Substitutions in a minibinder against a phage tail assembly chaperone-like protein

The surface covered by the binder had two parts. One was a helical, alanine-rich face with neighbouring loops, and the other lay among strands and a helix near the target's N-terminus. The target was a phage tail assembly chaperone-like domain-containing protein, possibly one domain of it, and the binder had 89 residues in three helices.

Target sequence: MLYYSKSSGGFYDDAINTSIPGDAVEITADDHAALLEGQSTGKRIVGDDDGFPMLVDQPPPTDEQLADAARAQRDGALSSTDWMVTRHRDEADAGGDTTLTASQFMALLAYRQSLRDIPEQQGFPAVAMPEAPDFL

Starting binder: SKEEALARVRLFWQLRQLEKDIEQFLQQFGLSSKEAQKLLKQVKKLKRALTNSDASPGEIEKAYKQYQKARKMLQNIQKDQQEKIKKKQ

Predicted complex (target, then binder):
């Protein structure tokens, strides 16, 4: 049997799933197919007051959701460059030549600071990403 | 522009929602669907592509069409799984 759980927002099958949320309600395979079809056309599946699934129009993201997405995007850009800072520091400590020049390393640090400053920009979250240095 | 930046952030949010939907599918049915695993990797690549700089309006529109195509692919994967469930009943 197929089930929908409002609390988890997911579908379950008792032939596959050994743990099904206690709020789950039984649905038919035809109900499940209709819900997926609506989702594919841009609608969202939500539970009604009795816990049964229904289709609604997708609301636009809130300002908070957009800000969270912008911070996540910024965090990904920062994370992707962390290893370059570590490499430069290790190379400099070893006393040999570094892969990045001093000028390139300064540009990298400035780029990373611009990423950290994104939430402070006027108009956030609708702000441009800083331009990455050419050597990235 | 502000409009281009907003479109980029909005599309990134949409890609995060799609990523969550794929991860939920994989959790519910285990990691047996190679198609869903491959689709997840494609969505993550598209998210990274939006990270680097403001894309031109044409690049944003192209990425949005790739998002729509990825949504359709998830729907087909879900329909295939549903047909397997029906056969076991």
């Amino acid at each position: 049997m197929l089930y929908y759980s409002k609390s988890s927002g997911g579908f379950y099958d008792d032939a596959i799933n050994t743990s099904i949320p206690g709020d789950a309600v039984e649905i038919t395979a035809d109900d499940h197919a209709a819900l997926l079809e609506g989702q594919s056309t841009g609608k969202r599946i939500v539970g009604d007051d009795d816990g049964f699934p229904m289709l609604v129009d997708q609301p636009p993201p809130t300002d908070e959701q957009l800000a969270d997405a912008a911070r996540a995007q910024r965090d990904g850009a920062l994370s992707s460059t962390d290893w370059m800072v570590t490499r430069h520091r290790d190379e400099a400590d070893a006393g040999g030549d570094t892969t990045l020049t001093a000028s390139q390393f300064m540009a990298l640090l400035a780029y990373r600071q611009s990423l950290r400053d994104i939430p402070e920009q006027q108009g956030f979250p609708a702000v441009a990403m800083p331009e990455a240095p050419d050597f990235l | 522009s502000k409009e281009e930046a907003l479109a980029r952030v909005r599309l990134f949010w949409q890609l995060r929602q799609l990523e969550k939907d794929i991860e939920q599918f994989l959790q519910q049915f285990g990691l047996s669907s190679k198609e869903a695993q491959k689709l997840l990797k494609q969505v993550k690549k598209l998210k990274r592509a939006l990270t680097n700089s403001d894309a031109s309006p044409g690049e944003i529109e192209k990425a949005y069409k790739q998002y729509q195509k990825a949504r359709k692919m998830l729907q087909n994967i879900q329909k295939d799984q549903q047909e397997k469930i029906k056969k076991k009943q």

All structures and binding effects were computed, not measured, and may be mistaken. Each candidate was made from, and compared with, the best design so far, called the template. Its substitutions came together, so none could be judged alone. Substituted positions always belong to the binder, and the residues they touch to the target.

The first candidate carried V9→P and F12→L in helix 1 and K79→L in helix 3. V9 had rested on target L66 and A70, F12 had covered A69, A72 and Q73, and K79 had formed a salt bridge with E37. It was predicted to bind more poorly than the template. L79 found A33 and L36, but P9 only grazed the target, L12 kept just Q73, and binder R8 lost its hydrogen bonds. Proline probably disturbed the helix.

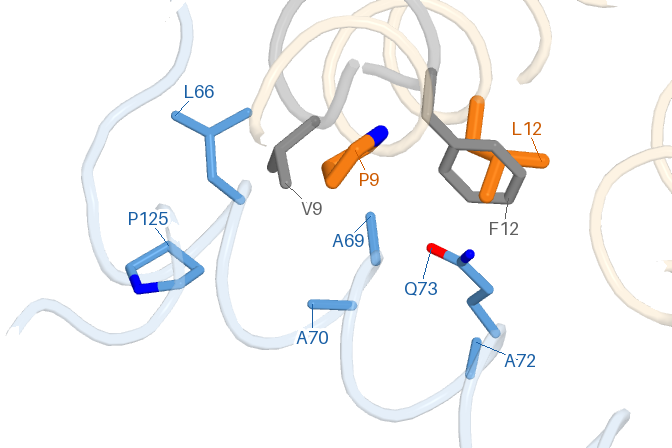
V9→P and F12→L near target L66, A69, A70, A72 and Q73, with old side chains gray, new ones orange and target residues blue. Each close-up shows one of several predicted models, with close polar atoms joined by dashes; the description keeps to bonds found in a majority of the models.

F12→I and K79→D revisited two of those sites, alongside T51→H in helix 2, where threonine had lain against target Q73 and A77. Predicted binding decreased. I12 missed A72, H51 traded A77 for G76, and D79 made no lasting contact, perhaps repelled by E37.

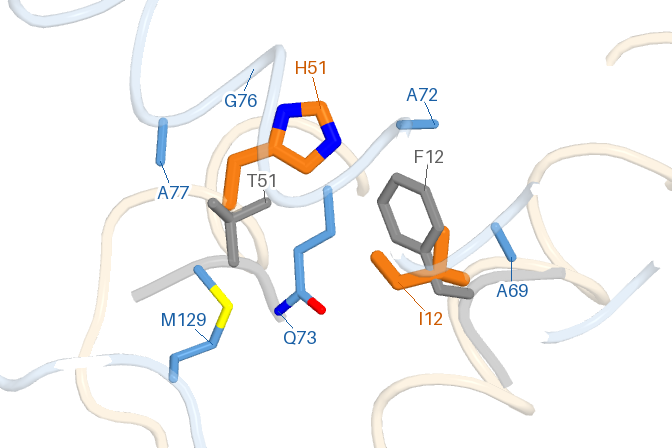
T51→H and F12→I near target A69, A72, Q73, G76 and A77.

Next came R10→H, R16→H and Q82→E. In helix 1, R10 had brushed target P61 and L66, and R16 had paired with D68 and touched A72. In helix 3, Q82 had hydrogen-bonded to the A29 backbone and touched H32 and A33. In a word, the prediction was worse. H10 settled on P61, but E82 kept only A33, and H16, probably too short, lost both partners.

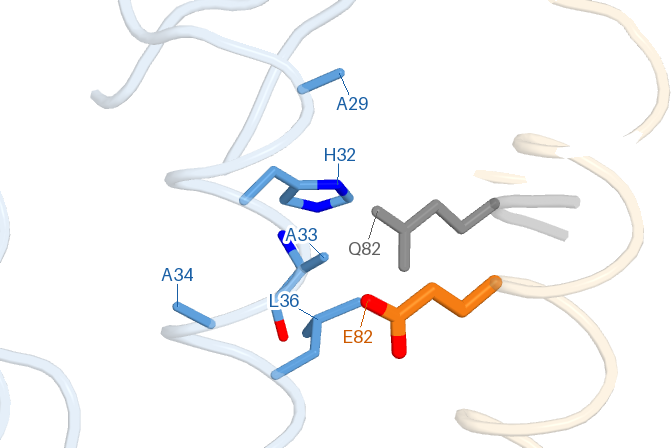
Q82→E near target A29, H32 and A33.

A5→M, F12→M and D21→N all fell in helix 1. A5 had sat against target A126 and V127, F12 over A69, A72 and Q73, and D21 loosely by Q39. Binding was expected to weaken greatly. No reliable bound arrangement emerged, leaving no contacts to explain why.

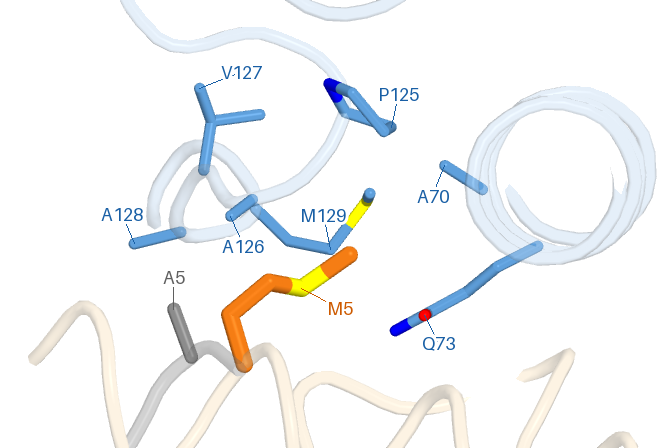
A5→M near target A126 and V127.

D54→P changed a loop residue touching target A128, while Q75→A and K79→I changed helix 3 residues meeting S40 and E37. The set appeared beneficial to predicted binding and became the template. P54 made no steady contact, but A75 reached L36 and I79 reached A33. Nonpolar packing on this helix may have outweighed the lost salt bridge and several lost hydrogen bonds.

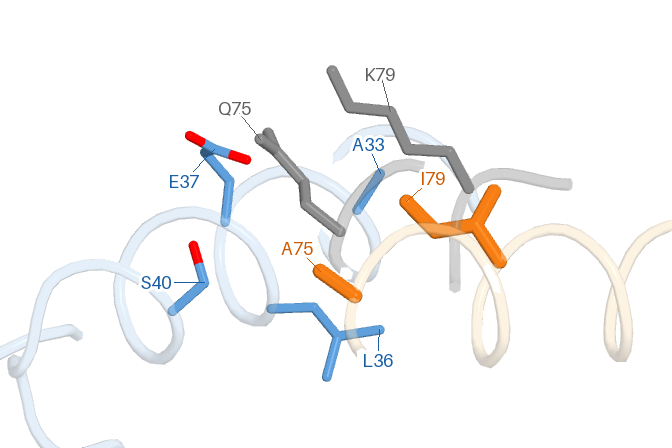
Q75→A and K79→I near target A33, L36, E37 and S40.

T51→E, I79→L and K86→N followed. T51 now hydrogen-bonded to target Q73 and touched A77, I79 lay on A33, and K86 skimmed A29. Computed binding was lower. L79 added L36 and N86 remained marginal, while E51 lost the hydrogen bond and moved toward G76, suggesting a poor fit for a longer side chain.

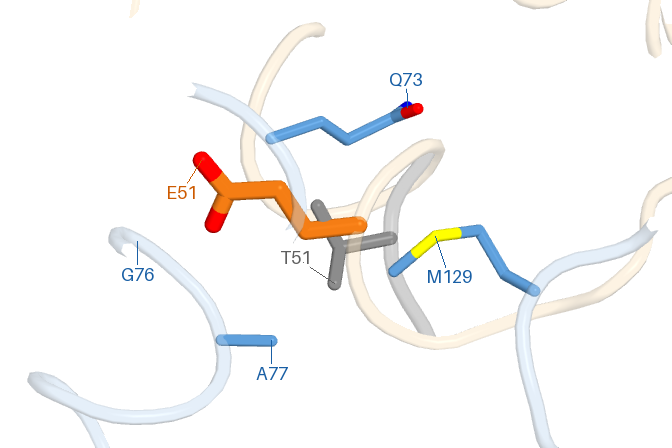
T51→E near target Q73, G76 and A77.

V9→M, R16→V and R71→K replaced residues resting, respectively, on target L66 and A70, on A69 and A72, and, from helix 3, on S40. This was predicted to be a much poorer binder. K71 gained a hydrogen bond to the Q39 backbone, but M9 left L66 for Q73 and M129, and V16 lost contact. Valine probably lacked the reach needed at 16.

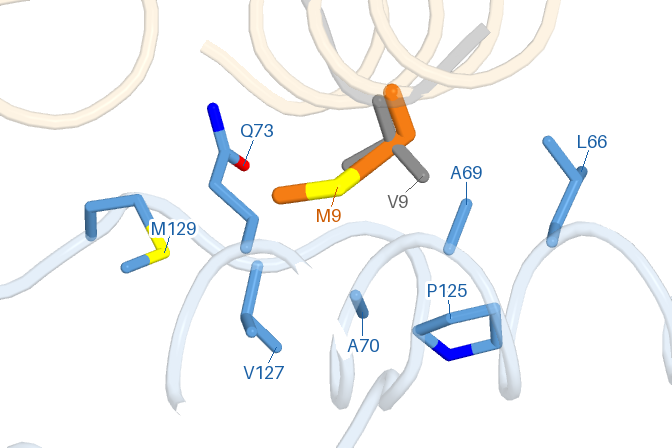
V9→M near target L66, A70, Q73 and M129.

V9→M recurred with W13→L and K86→Y. V9 had touched target L66 and A70, W13 in helix 1 had spanned P61, Q65 and A69, and K86 had skimmed A29. Modelled binding decreased. Y86 made no steady contact. M9 and L13 kept their partners, yet binder A5 left A126 and V127, so the altered shapes may have unseated the start of helix 1.

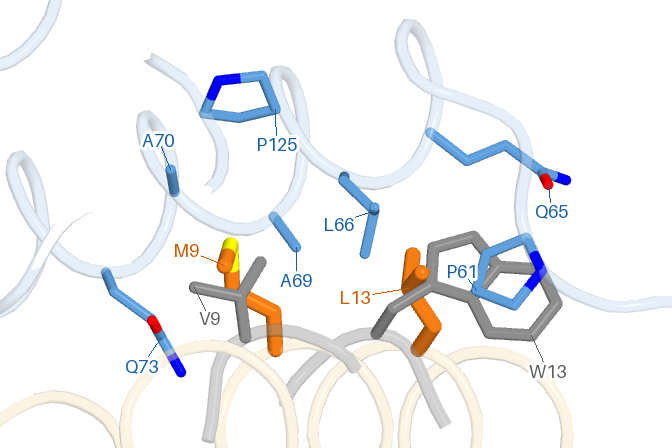
V9→M and W13→L near target P61, Q65, L66, A69 and A70.

R16→Y came with L50→F and Q78→E. R16 had lain over target A69 and A72, L50 in helix 2 had brushed Q73, and Q78 in helix 3 had touched L36. The computed verdict was far worse. F50 and E78 kept similar contacts, but Y16 made none that lasted, and binder T51 lost its hydrogen bond. A rigid ring seemed ill-suited to position 16.

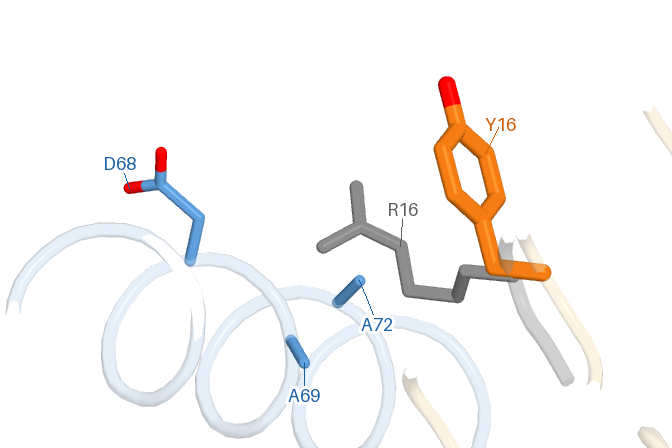
R16→Y near target D68, A69 and A72.

T51→N, R71→L and I85→V altered the hydrogen-bond partner of target Q73 and two helix 3 residues touching S40 and I16. Binding was expected to persist about unchanged, and the template stayed. All three kept those contacts, asparagine plausibly because it is small and polar like threonine.

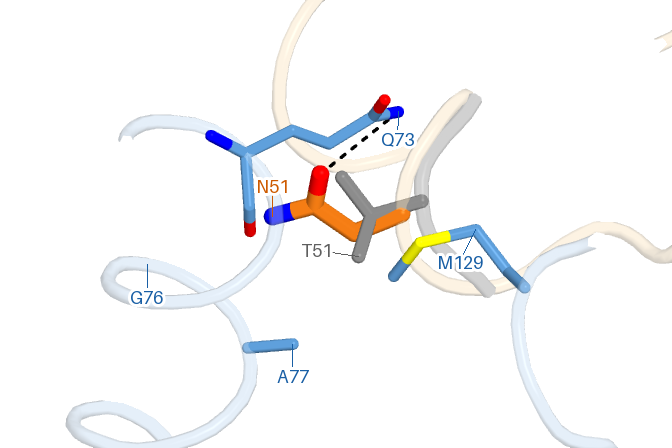
T51→N near target Q73 and A77.

A5→T, T51→F and Q89→H changed residues lying against target A126 and V127, against Q73 and A77, and loosely by A15. They appeared strongly detrimental to predicted binding. T5 and the terminal H89 kept their contacts, but F51 left Q73 for G76. The ring could not hydrogen-bond and may have been too bulky.

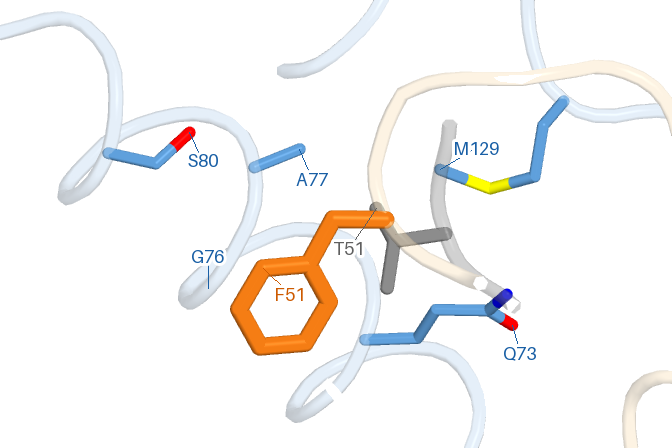
T51→F near target Q73, G76 and A77.

L50→W and N52→D replaced helix 2 residues that had only grazed target Q73 and Y111, and Q78→R replaced one touching L36. Predicted binding was lower. D52 brushed A77, the W50 backbone hydrogen-bonded to Q73, and R78 bonded to Q39. Binder T51 lost its hydrogen bond, and R16 and A75 lost packing, but the contacts gave no clear explanation.

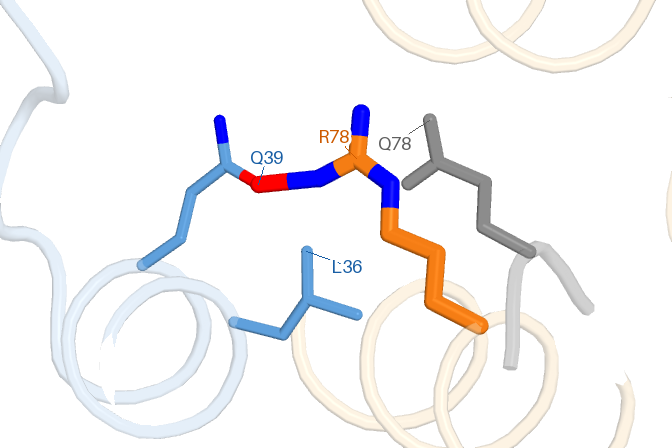
Q78→R near target L36 and Q39.

F12→Y, F29→L and I85→F came next. F12 had covered target A69, A72 and Q73, F29 in the loop after helix 1 had brushed F11 and N17, and I85 had touched I16. The candidate was predicted to be a better binder and became the template. Binder Y12 kept all three partners, F85 moved to A15, and L29 nestled against target L2, F11, Y12 and D13. Binder Q24 and Q28 gained hydrogen bonds to the target backbone. Leucine may have fitted these strands more closely than a ring.

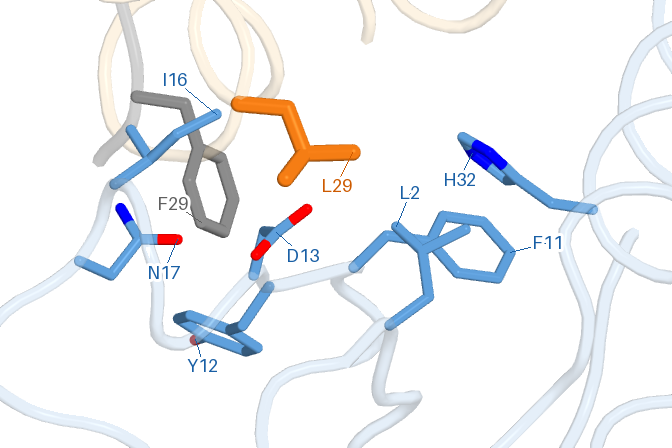
F29→L near target L2, F11, Y12 and D13.

K2→R, R16→M and Q82→I were then combined. K2 in helix 1 had skimmed target A126, R16 had paired with D68 over A69 and A72, and Q82 had touched L2. Computed binding showed little change, so the template stood. R2 hydrogen-bonded to the G123 backbone and I82 kept L2. M16 retained both alanines without the salt bridge, suggesting that a long, flexible chain could serve without a charge.

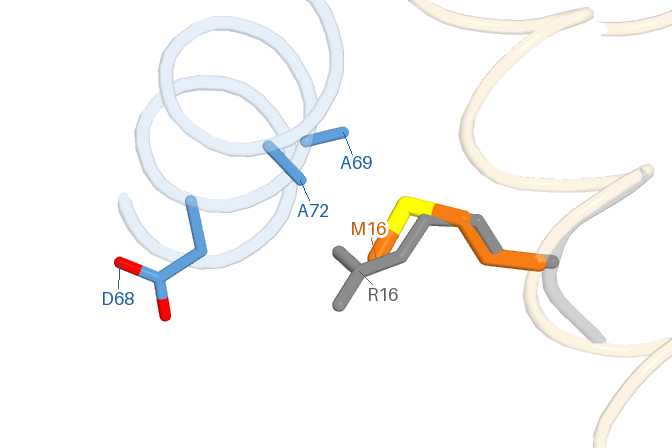
R16→M near target D68, A69 and A72.

R8→D, R10→L and Q27→H lay along helix 1. R8 had hydrogen-bonded to target Q73 and the V127 backbone and touched M129, R10 had rested on P61, and Q27 had brushed N17. The prediction was neutral, and the template was retained. D8 kept only Q73, L10 kept P61, and H27 lost contact. The bonds from binder R16 to D68 and T51 to Q73 also disappeared, so neither seemed essential.

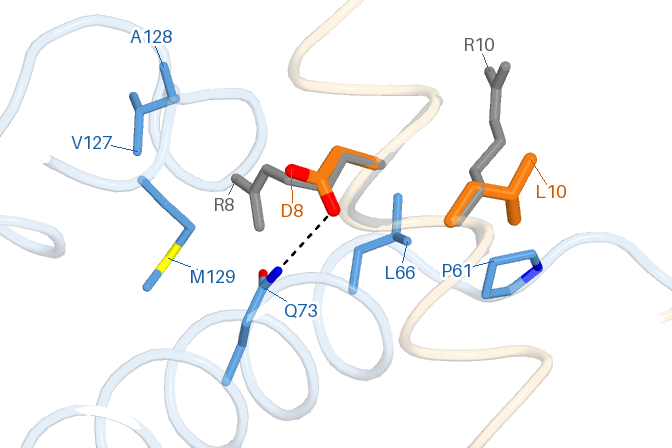
R8→D and R10→L near target P61, Q73, V127 and M129.

R10→Q, W13→M and R71→A replaced residues lying on target P61, across Q58, P61, Q65 and A69, and loosely by Q39 and S40. Binding was expected to weaken sharply. Q10 kept P61 and A71 touched S40, but M13 held only Q65. The binder shifted, and its A5 and L6 left A126. Tryptophan's broad ring had probably anchored helix 1.

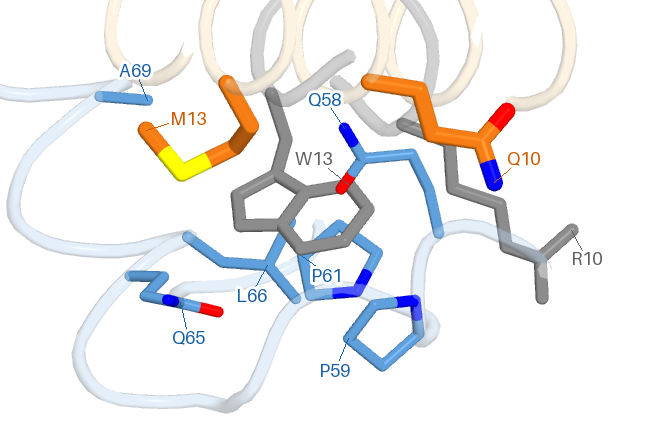
W13→M and R10→Q near target Q58, P61, Q65 and A69.

W13→T, R16→K and T51→Q changed that same tryptophan, the arginine meeting target D68, A69 and A72, and the threonine bonded to Q73. They appeared highly detrimental to modelled binding. T13 merely grazed Q65, K16 kept only the salt bridge, and Q51 switched to A72 and G76. Lost nonpolar packing was a likely cause.

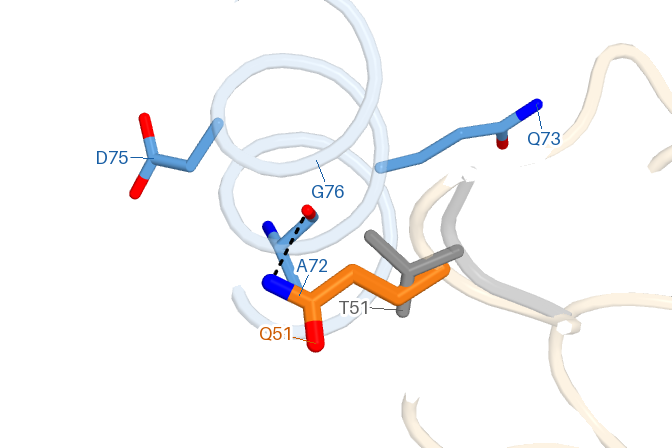
T51→Q near target A72, Q73 and G76, with the old binder overlaid on the new pose.

The best design overall carried D54→P, Q75→A, K79→I, F12→Y, F29→L and I85→F. It was predicted to bind better than the starting binder, with a confidently modelled interface.

Final binder: SKEEALARVRLYWQLRQLEKDIEQFLQQLGLSSKEAQKLLKQVKKLKRALTNSPASPGEIEKAYKQYQKARKMLANIQIDQQEKFKKKQ

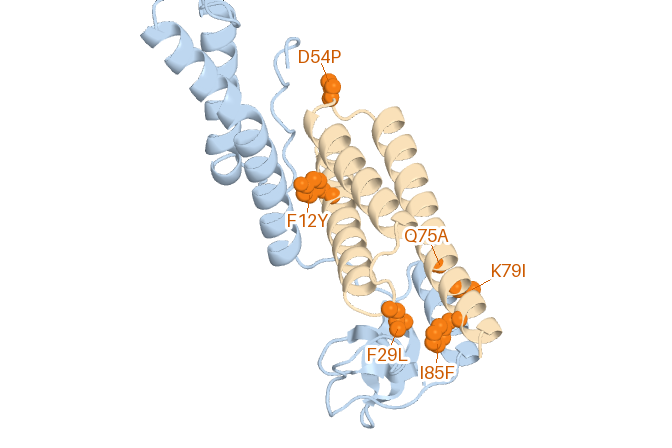
The final complex, with the target pale blue, the binder pale orange and side chains differing from the start as orange spheres.

On the target's alanine-rich face and adjoining loops, the predictions favored close packing by binder helix 1: alanine at 5, valine at 9, an aromatic ring at 12, tryptophan at 13 and a long, flexible arginine or methionine at 16. They favored small, polar threonine or asparagine at 51, beside target Q73. On the other patch, they favored leucine at 29 against the strands and nonpolar residues at 75, 79 and 85, though these gains came in groups. Salt bridges seemed dispensable, and positions 8, 10 and 71 accepted some change. The predictions argued against proline or methionine at 9, nonaromatic residues at 12, smaller ones at 13, short or ring-bearing ones at 16, and larger ones at 51.